Mutating a minibinder against an SCP domain-containing protein

The target is an SCP domain-containing protein from Kouleothrix.

Target sequence: MAGAQNTAALHHVYVPLAQASTPAPSPEQQVLALINQARRDNGCNVDLVMSDKLTNAAYGHSRDMALNNYFSHTGSDGSTMITRVQAQGYSFSWLAENIAAGYSTPKDAVDGWMNSSGHRANILNCNLRETGIGYYYQGDDQPNVHLDGGSMGGPYGYYWTQDFGTP

Starting binder: MKYKVTDVLEPNPDLTEEEKEELEKKNGIKGFTIVQEIEEKDNGAAQSEIKRVEDENGNEVPKSKLAELTGFSRRKKK

Predicted complex (target, then binder):
């Protein structure tokens, strides 16, 4: 029984601070963490930083898609990702946007984007510096979500927009 | 299932004719089309990617041109 060591001291030191003292992250914080991990895992050692302006644009678009029953990068008012972030006062040299619908968790949304080459390329673009994430849930989302071209989808319920930018 | 989707954008209808002409002169185009691809997954989820941007004559323009194209809105159906 000689293990008189400092095992007890190490146990006291090993209590992870994050487990006891932090509230559960929001869906948007979970997306950010997953996106930054994916970037690091793929050779980009620059974490994206959340921008309130990009987040306001992204949330407004997710809400617009849900409330107006459509799924498109083009807003119900004709806005694009560019005009939406400009309306928030965001100036940029680089901008990108990913959207998704119907994924009930942050992980599923991020996995969906990472398994699509164009969306994956936006996530892994290491020239991007900031992001905004808009999550909107509409539990009574209507069927026949307009997909343009006469096609209909949904109901989706969950709407996700991620805008990426470099000031 | 993948769907090709197009949105045609024109000068905002609230602009006067003179403002529309100035907008066209500034941007070098009278309107543009955003071509998107929507993918619906087997589990019912969807995602959309902008594939290309075209001017009013159908010529491809760089996606970065979108940053310069203010004052346009989606064509409304009548």
């Amino acid at each position: 029984m000689a293990g008189a060591q400092n095992t007890a001291a190490l146990h006291h030191v090993y209590v992870p601070l994050a487990q006891a003292s932090t509230p559960a992250p929001s869906p948007e914080q979970q997306v950010l963490a997953l996106i930054n991990q994916a970037r690091r895992d793929n050779g980009c050692n620059v974490d994206l930083v959340m921008s309130d302006k990009l987040t306001n644009a992204a949330y407004g678009h997710s809400r617009d898609m849900a409330l107006n029953n459509y799924f498109s990068h083009t807003g119900s008012d004709g806005s694009t990702m560019i005009t939406r972030v400009q309306a928030q006062g965001y100036s940029f040299s680089w901008l990108a946007e990913n959207i998704a619908a119907g994924y009930s968790t942050p992980k599923d949304a991020v996995d969906g984007w990472m398994n699509s080459s164009g969306h994956r390329a936006n996530i892994l673009n290491c020239n991007l510096r900031e992001t905004g994430i808009g999550y909107y849930y509409q539990g009574d989302d209507q069927p026949n979500v307009h997909l343009d071209g006469g096609s209909m989808g949904g109901p989706y319920g969950y709407y996700w927009t991620q805008d990426f930018g470099t000031p | 299932m993948k769907y090709k989707v197009t949105d045609v954008l024109e000068p905002n209808p609230d602009l006067t004719e003179e403002e529309k002409e100035e907008l066209e002169k500034k941007n070098g185009i009278k309107g543009f089309t955003i071509v998107q691809e929507i993918e619906e997954k087997d589990n019912g989820a969807a995602q959309s990617e902008i594939k290309r941007v075209e001017d009013e004559n159908g010529n491809e323009v760089p996606k970065s041109k979108l940053a310069e194209l203010t004052g346009f809105s989606r064509r409304k159906k009548k």

Every structure here is computed, and every statement about binding comes from a predicted score for the interface, not from a measurement.

What does Gln47→Ile do in the binder's third strand? Prediction: computed binding is about level, so the starting design remains the running best. Gln47 lies against the target's Ala100, Gly112, Trp113 and His119, and hydrogen-bonds to Tyr103 and the Gly112 backbone. Isoleucine gives up those bonds and rests on Ala100, Tyr103 and His119. Nonpolar packing may make up for the lost polar contacts.

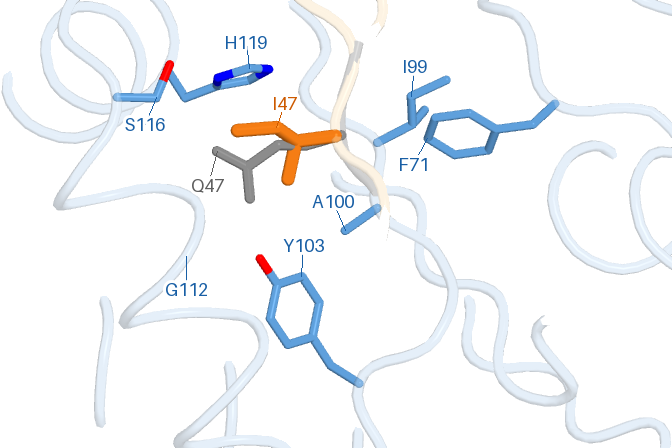
Gln47→Ile near target Ala100, Tyr103 and His119, with the old side chain gray, the new one orange and target residues blue. Dashes in these pictures mark polar contacts in a single prediction; the text goes by what most predictions agree on, which may be fewer bonds.

How does Ser48→Glu/Leu66→Phe fare, in the third strand and second helix? Prediction: this candidate is a poorer predicted binder and is set aside. Ser48 fits against the target's Phe71 and Ile99, its backbone bonding to His73 and His119, while Leu66 meets target Ile82. The candidate cannot be placed reliably on the target. Both replacements are larger, so crowding is plausible, but either could be responsible.

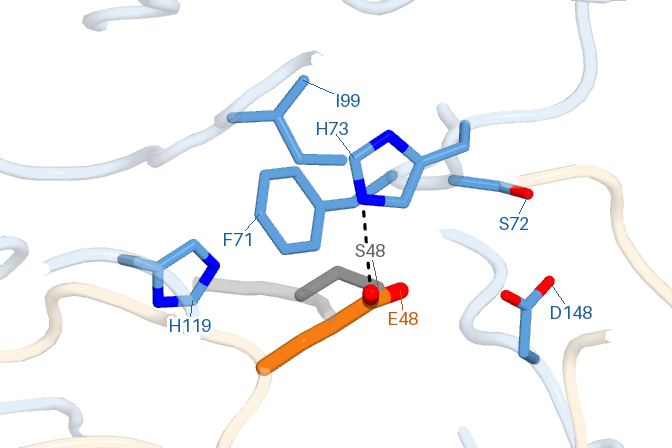
Ser48→Glu beside target Phe71, His73, Ile99 and His119.

What if Gln47→Ile comes with a second-strand mutation, as Gln36→Glu/Gln47→Ile? Prediction: computed binding goes up, and both mutations enter the running best. Like glutamine, Glu36 hydrogen-bonds to the target's Ser72 and His73 backbone, and it now also packs against Ser72. Ile47 sits as it did before. Since Ile47 alone was neutral, the gain probably comes from Glu36, a good hydrogen-bond acceptor, or from the pairing.

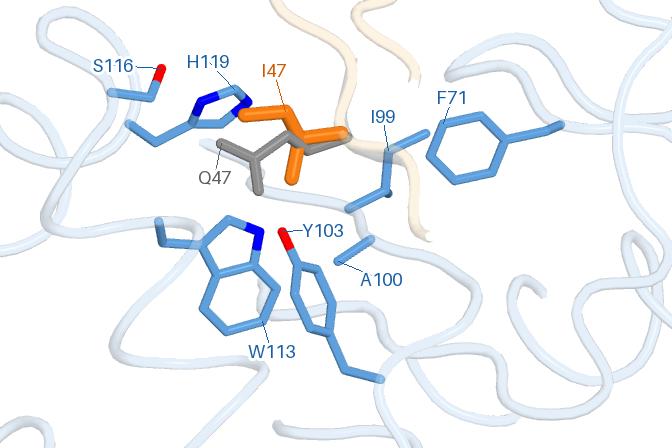
Gln47→Ile among target Ala100, Tyr103, Trp113 and His119.

What follows from Ala45→Phe in the third strand? Prediction: it is predicted to destabilize the complex and is dropped. Ala45 sits against the target's Gly102 and Tyr103. With phenylalanine no dependable binding arrangement emerges, suggesting too little room for a ring.

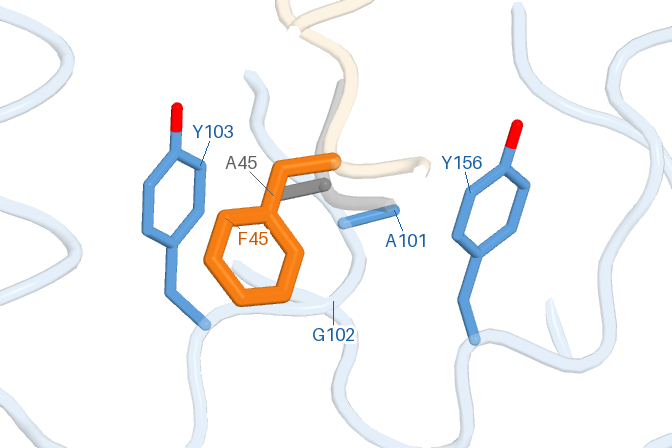
Ala45→Phe next to target Gly102 and Tyr103.

How does Glu49→Ser/Ile50→Phe, further along that strand, compare? Prediction: it is roughly equal by the score, and the running best stands. Glu49 touches the target's Gly118, whereas serine hydrogen-bonds to Asn98 and His119. Ile50 leans on target His73, whereas Phe50 reaches Met81 and bonds through its backbone to His73 and Glu97. Binder Asp7 and Glu36, however, lose their bonds to target Ser72, so gains and losses may cancel.

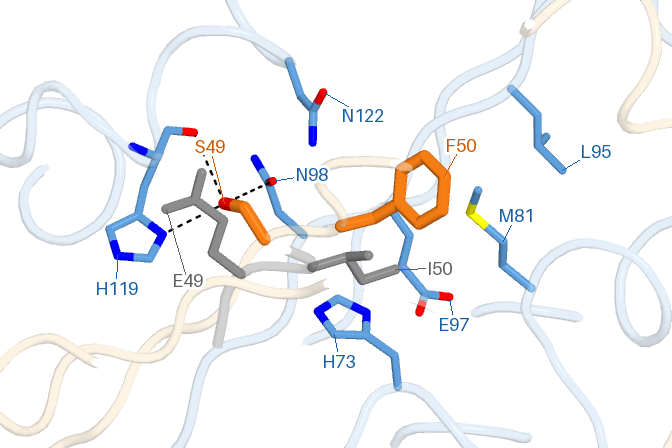
Glu49→Ser/Ile50→Phe with target His73, Met81, Glu97, Asn98 and His119.

What is the effect of Glu36→Leu? Prediction: computed binding goes down sharply, so Glu36 stays. Leucine's side chain cannot make glutamate's hydrogen bonds to the target's Ser72 and His73 backbone, and the binder's position becomes uncertain. This loop of the target appears to need a polar partner.

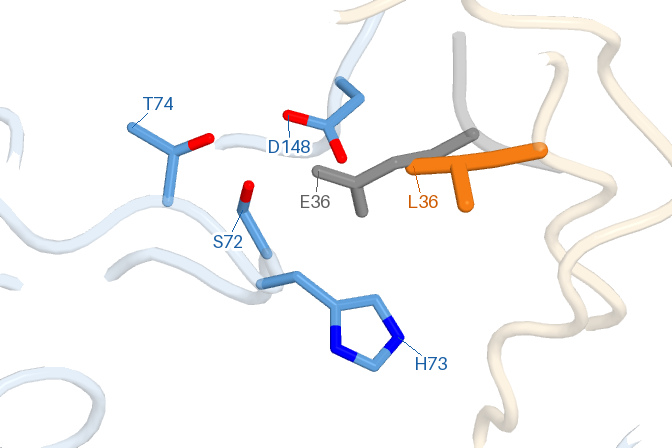
Glu36→Leu facing target Ser72, His73 and Thr74.

What about Ala45→Leu/Leu66→Ala? Prediction: the candidate is far inferior by the score and is discarded. No trustworthy model of the complex results. Leucine may crowd the target's Gly102 and Tyr103, as phenylalanine seemed to, while alanine at 66 may be too short to reach target Ile82. The effects cannot be separated.

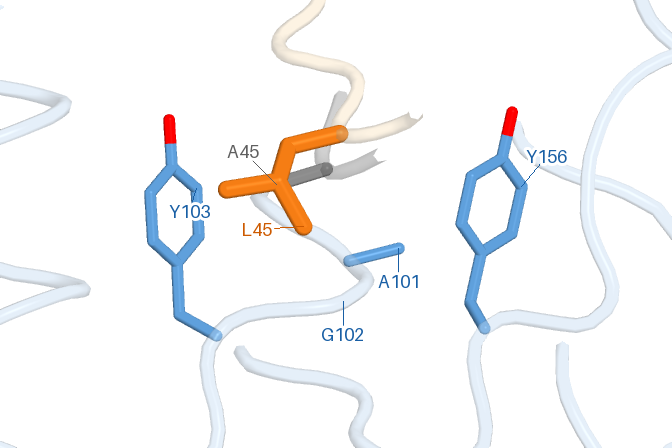
Ala45→Leu alongside target Gly102 and Tyr103.

Where does Glu36→Leu/Ile47→Phe lead? Prediction: the pair is predicted to impair binding and is not kept. It removes the polar group facing the target's Ser72 and His73 and puts a ring where Ile47 meets Ala100, Tyr103 and His119. The binding arrangement is again unresolved. Leu36 was damaging alone, so this says little about Phe47.

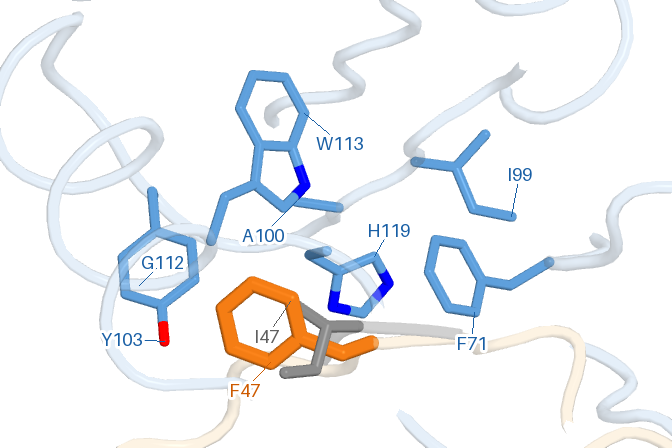
Ile47→Phe near target Ala100, Tyr103 and His119.

And Glu36→Tyr? Prediction: this is a poorer predicted binder, leaving the running best unchanged. The model finds no convincing placement for it. Tyrosine can hydrogen-bond, but its long, rigid side chain probably cannot meet the target's Ser72 and His73 as glutamine and glutamate do.

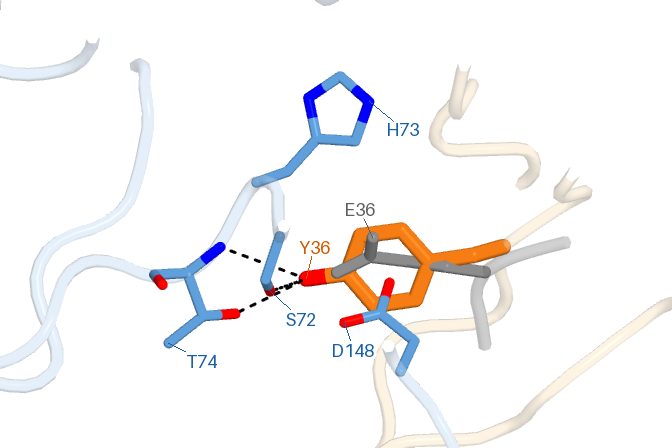
Glu36→Tyr beside target Ser72, His73 and Thr74.

What comes of Ala45→Ser/Thr70→Gly, the latter in the loop after the second helix? Prediction: the pair is predicted to stabilize the complex greatly and becomes the running best. Ser45 keeps alanine's contacts with the target's Gly102 and Tyr103 and adds a hydrogen bond to the Gly102 backbone. Residue 70 only grazes target Ile82 and Gln86, and as glycine also Thr83. Binder Leu9 and Ile34 now reach target Thr80, and Ile50 reaches Met81. A small hydroxyl at 45 and a more flexible loop could both help, but neither is tested alone.

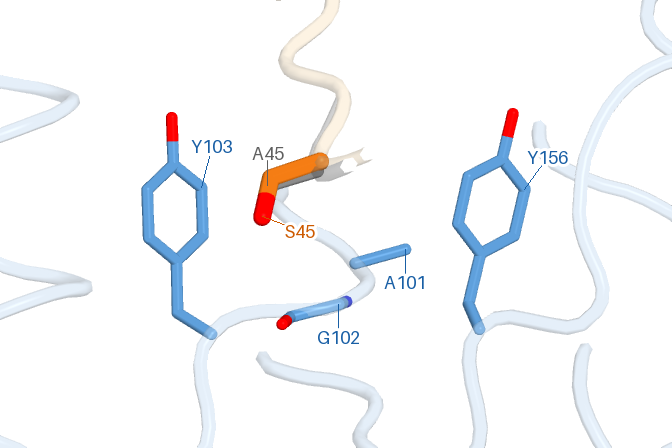
Ala45→Ser with target Ala101, Gly102 and Tyr103.

What does Arg74→Leu do near the binder's C-terminus? Prediction: computed binding falls steeply, and arginine is retained. Arg74 hydrogen-bonds to the target's Gly75 and Gly78 backbones and forms a salt bridge with Asp148. Leucine still touches target Thr74 and Gly78 but makes none of these polar links, which likely explains the drop.

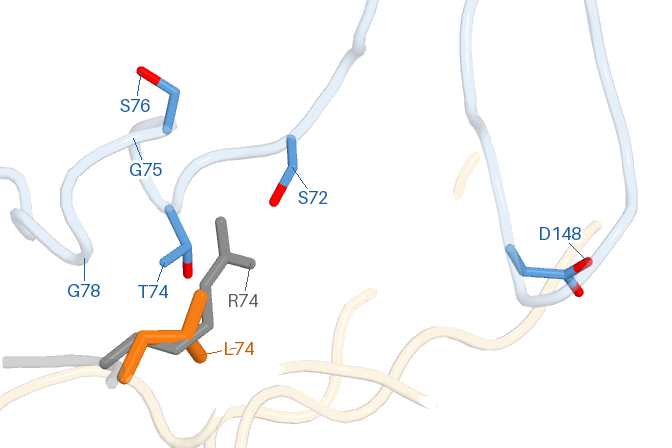
Arg74→Leu near target Thr74, Gly75, Gly78 and Asp148.

How does Phe32→Tyr in the second strand fare? Prediction: it is a much poorer predicted binder and is not adopted here. Phe32 has no consistent contact with the target, yet adding a hydroxyl leaves the complex without a reliable model. The contacts do not explain this.

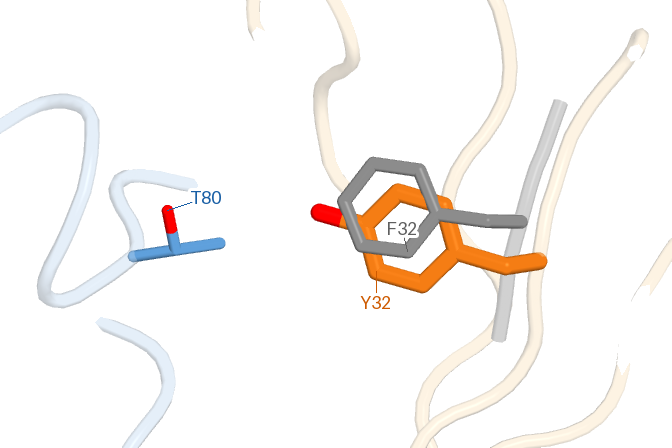
Phe32→Tyr with target Thr80.

What about Asn27→Thr in the first helix? Prediction: the candidate is superior by the score and takes over as the running best. Neither asparagine nor threonine touches the target steadily. Any benefit is presumably indirect, perhaps through the binder's own shape.

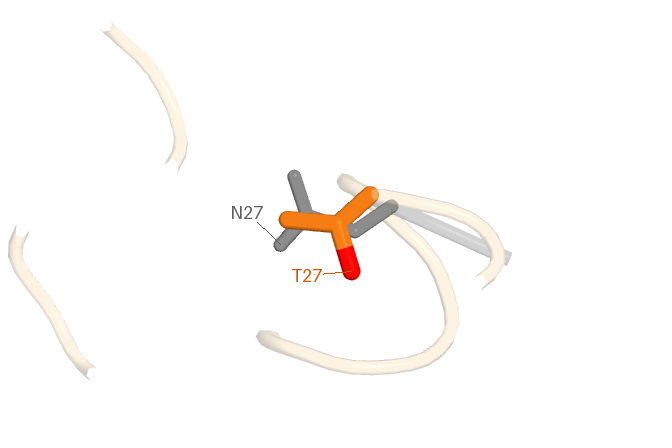
Asn27→Thr, with no target residue close enough to be drawn.

What happens with Ile34→Tyr in the second strand? Prediction: it is predicted to impair binding, so Ile34 remains. Both side chains lie against the target's Thr80. With tyrosine, binder Arg74 gains a salt bridge to target Asp148, but Glu36 loses its hydrogen bond to target Ser72. The larger ring may shift the strand unfavorably.

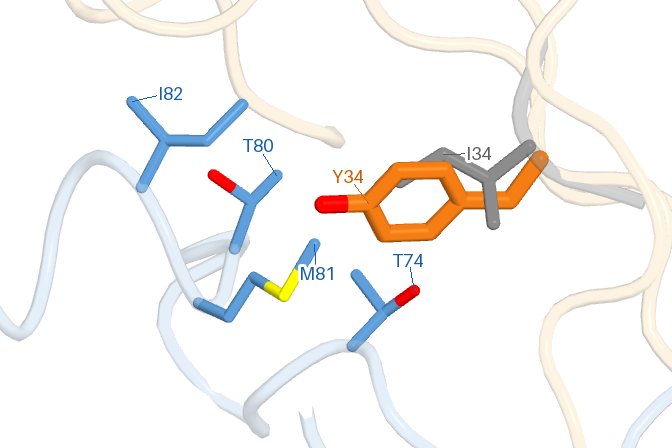
Ile34→Tyr beside target Thr74, Thr80, Met81 and Ile82.

How does Phe32→Tyr compare now that Thr27 is present? Prediction: computed binding goes up, and it joins the running best. Tyr32 just brushes the target's Thr80 and Ile82. Binder Arg74 gains a hydrogen bond to target Thr74, while Ser48 loses a backbone bond to target Ile99. These small changes hardly explain the reversal, which may reflect dependence on residue 27 or variability in the prediction.

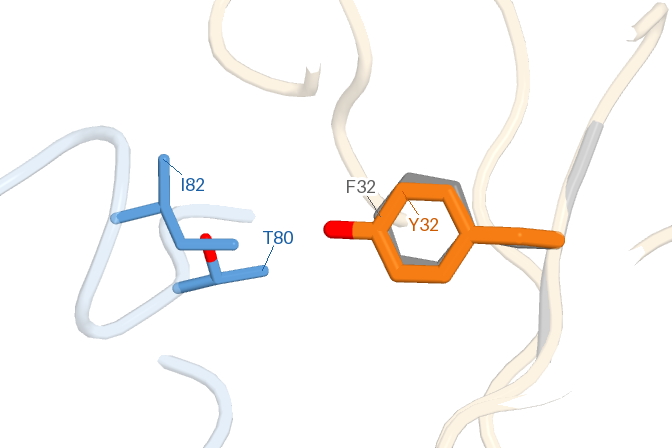
Phe32→Tyr near target Thr80 and Ile82.

What results from Ile47→Val/Gly70→Ala? Prediction: the pair is far inferior by the score and is left behind. Val47 keeps isoleucine's contacts with the target's Ala100, Tyr103 and His119 and adds Trp113, while Ala70 skims the same target residues as glycine. Binder Arg74 trades its hydrogen bonds to target Thr74 and Gly75 for the Asp148 salt bridge. Valine may fill its site less well, or alanine may restrict the loop leading to Arg74, but neither is isolated.

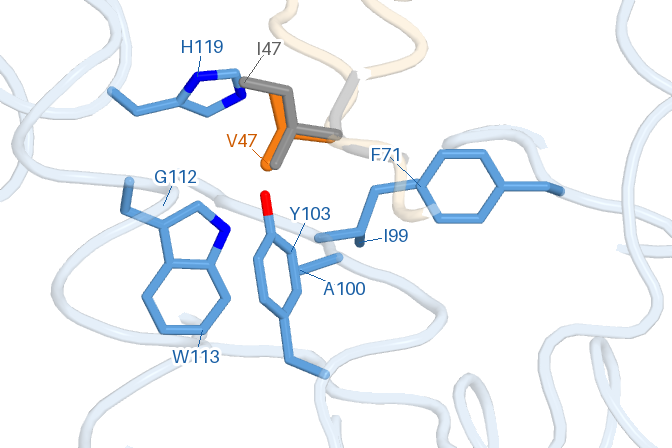
Ile47→Val among target Ala100, Tyr103, Trp113 and His119.

The best design overall carries Asn27→Thr/Phe32→Tyr/Gln36→Glu/Ala45→Ser/Gln47→Ile/Thr70→Gly. It is a far better predicted binder than the start, with a confidently modelled interface.

Final binder: MKYKVTDVLEPNPDLTEEEKEELEKKTGIKGYTIVEEIEEKDNGSAISEIKRVEDENGNEVPKSKLAELGGFSRRKKK

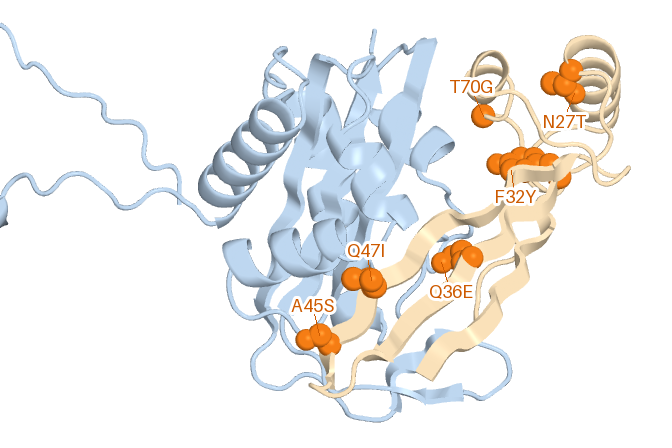
The whole final complex, target pale blue and binder pale orange, with side chains that differ from the start as orange spheres.

What does this target want from a binder? The predictions favor a third strand lying along target residues 99 to 103, with Ala46 bonded backbone to backbone with target Ala101. On that strand they favor a small residue at 45, serine in the best design, and isoleucine or glutamine at 47. Positions 49 and 50 appear more tolerant. The target's loop from Ser72 to Gly78 calls for polar partners, especially glutamate at binder position 36 and arginine at 74, whose hydrogen bonds seem to matter more than its salt bridge.

Around these, the modelled interface uses nonpolar packing: binder Ile34 on target Thr80, Ile38 on Phe71 and Leu147, and Leu66 on Ile82 and Phe92. Binder Ser48 and Gly70 are best kept small, though both were changed only in pairs, and Tyr32 is favored only alongside Thr27. The predictions argue against bulk at 45, leucine or tyrosine at 36, tyrosine at 34 and leucine at 74.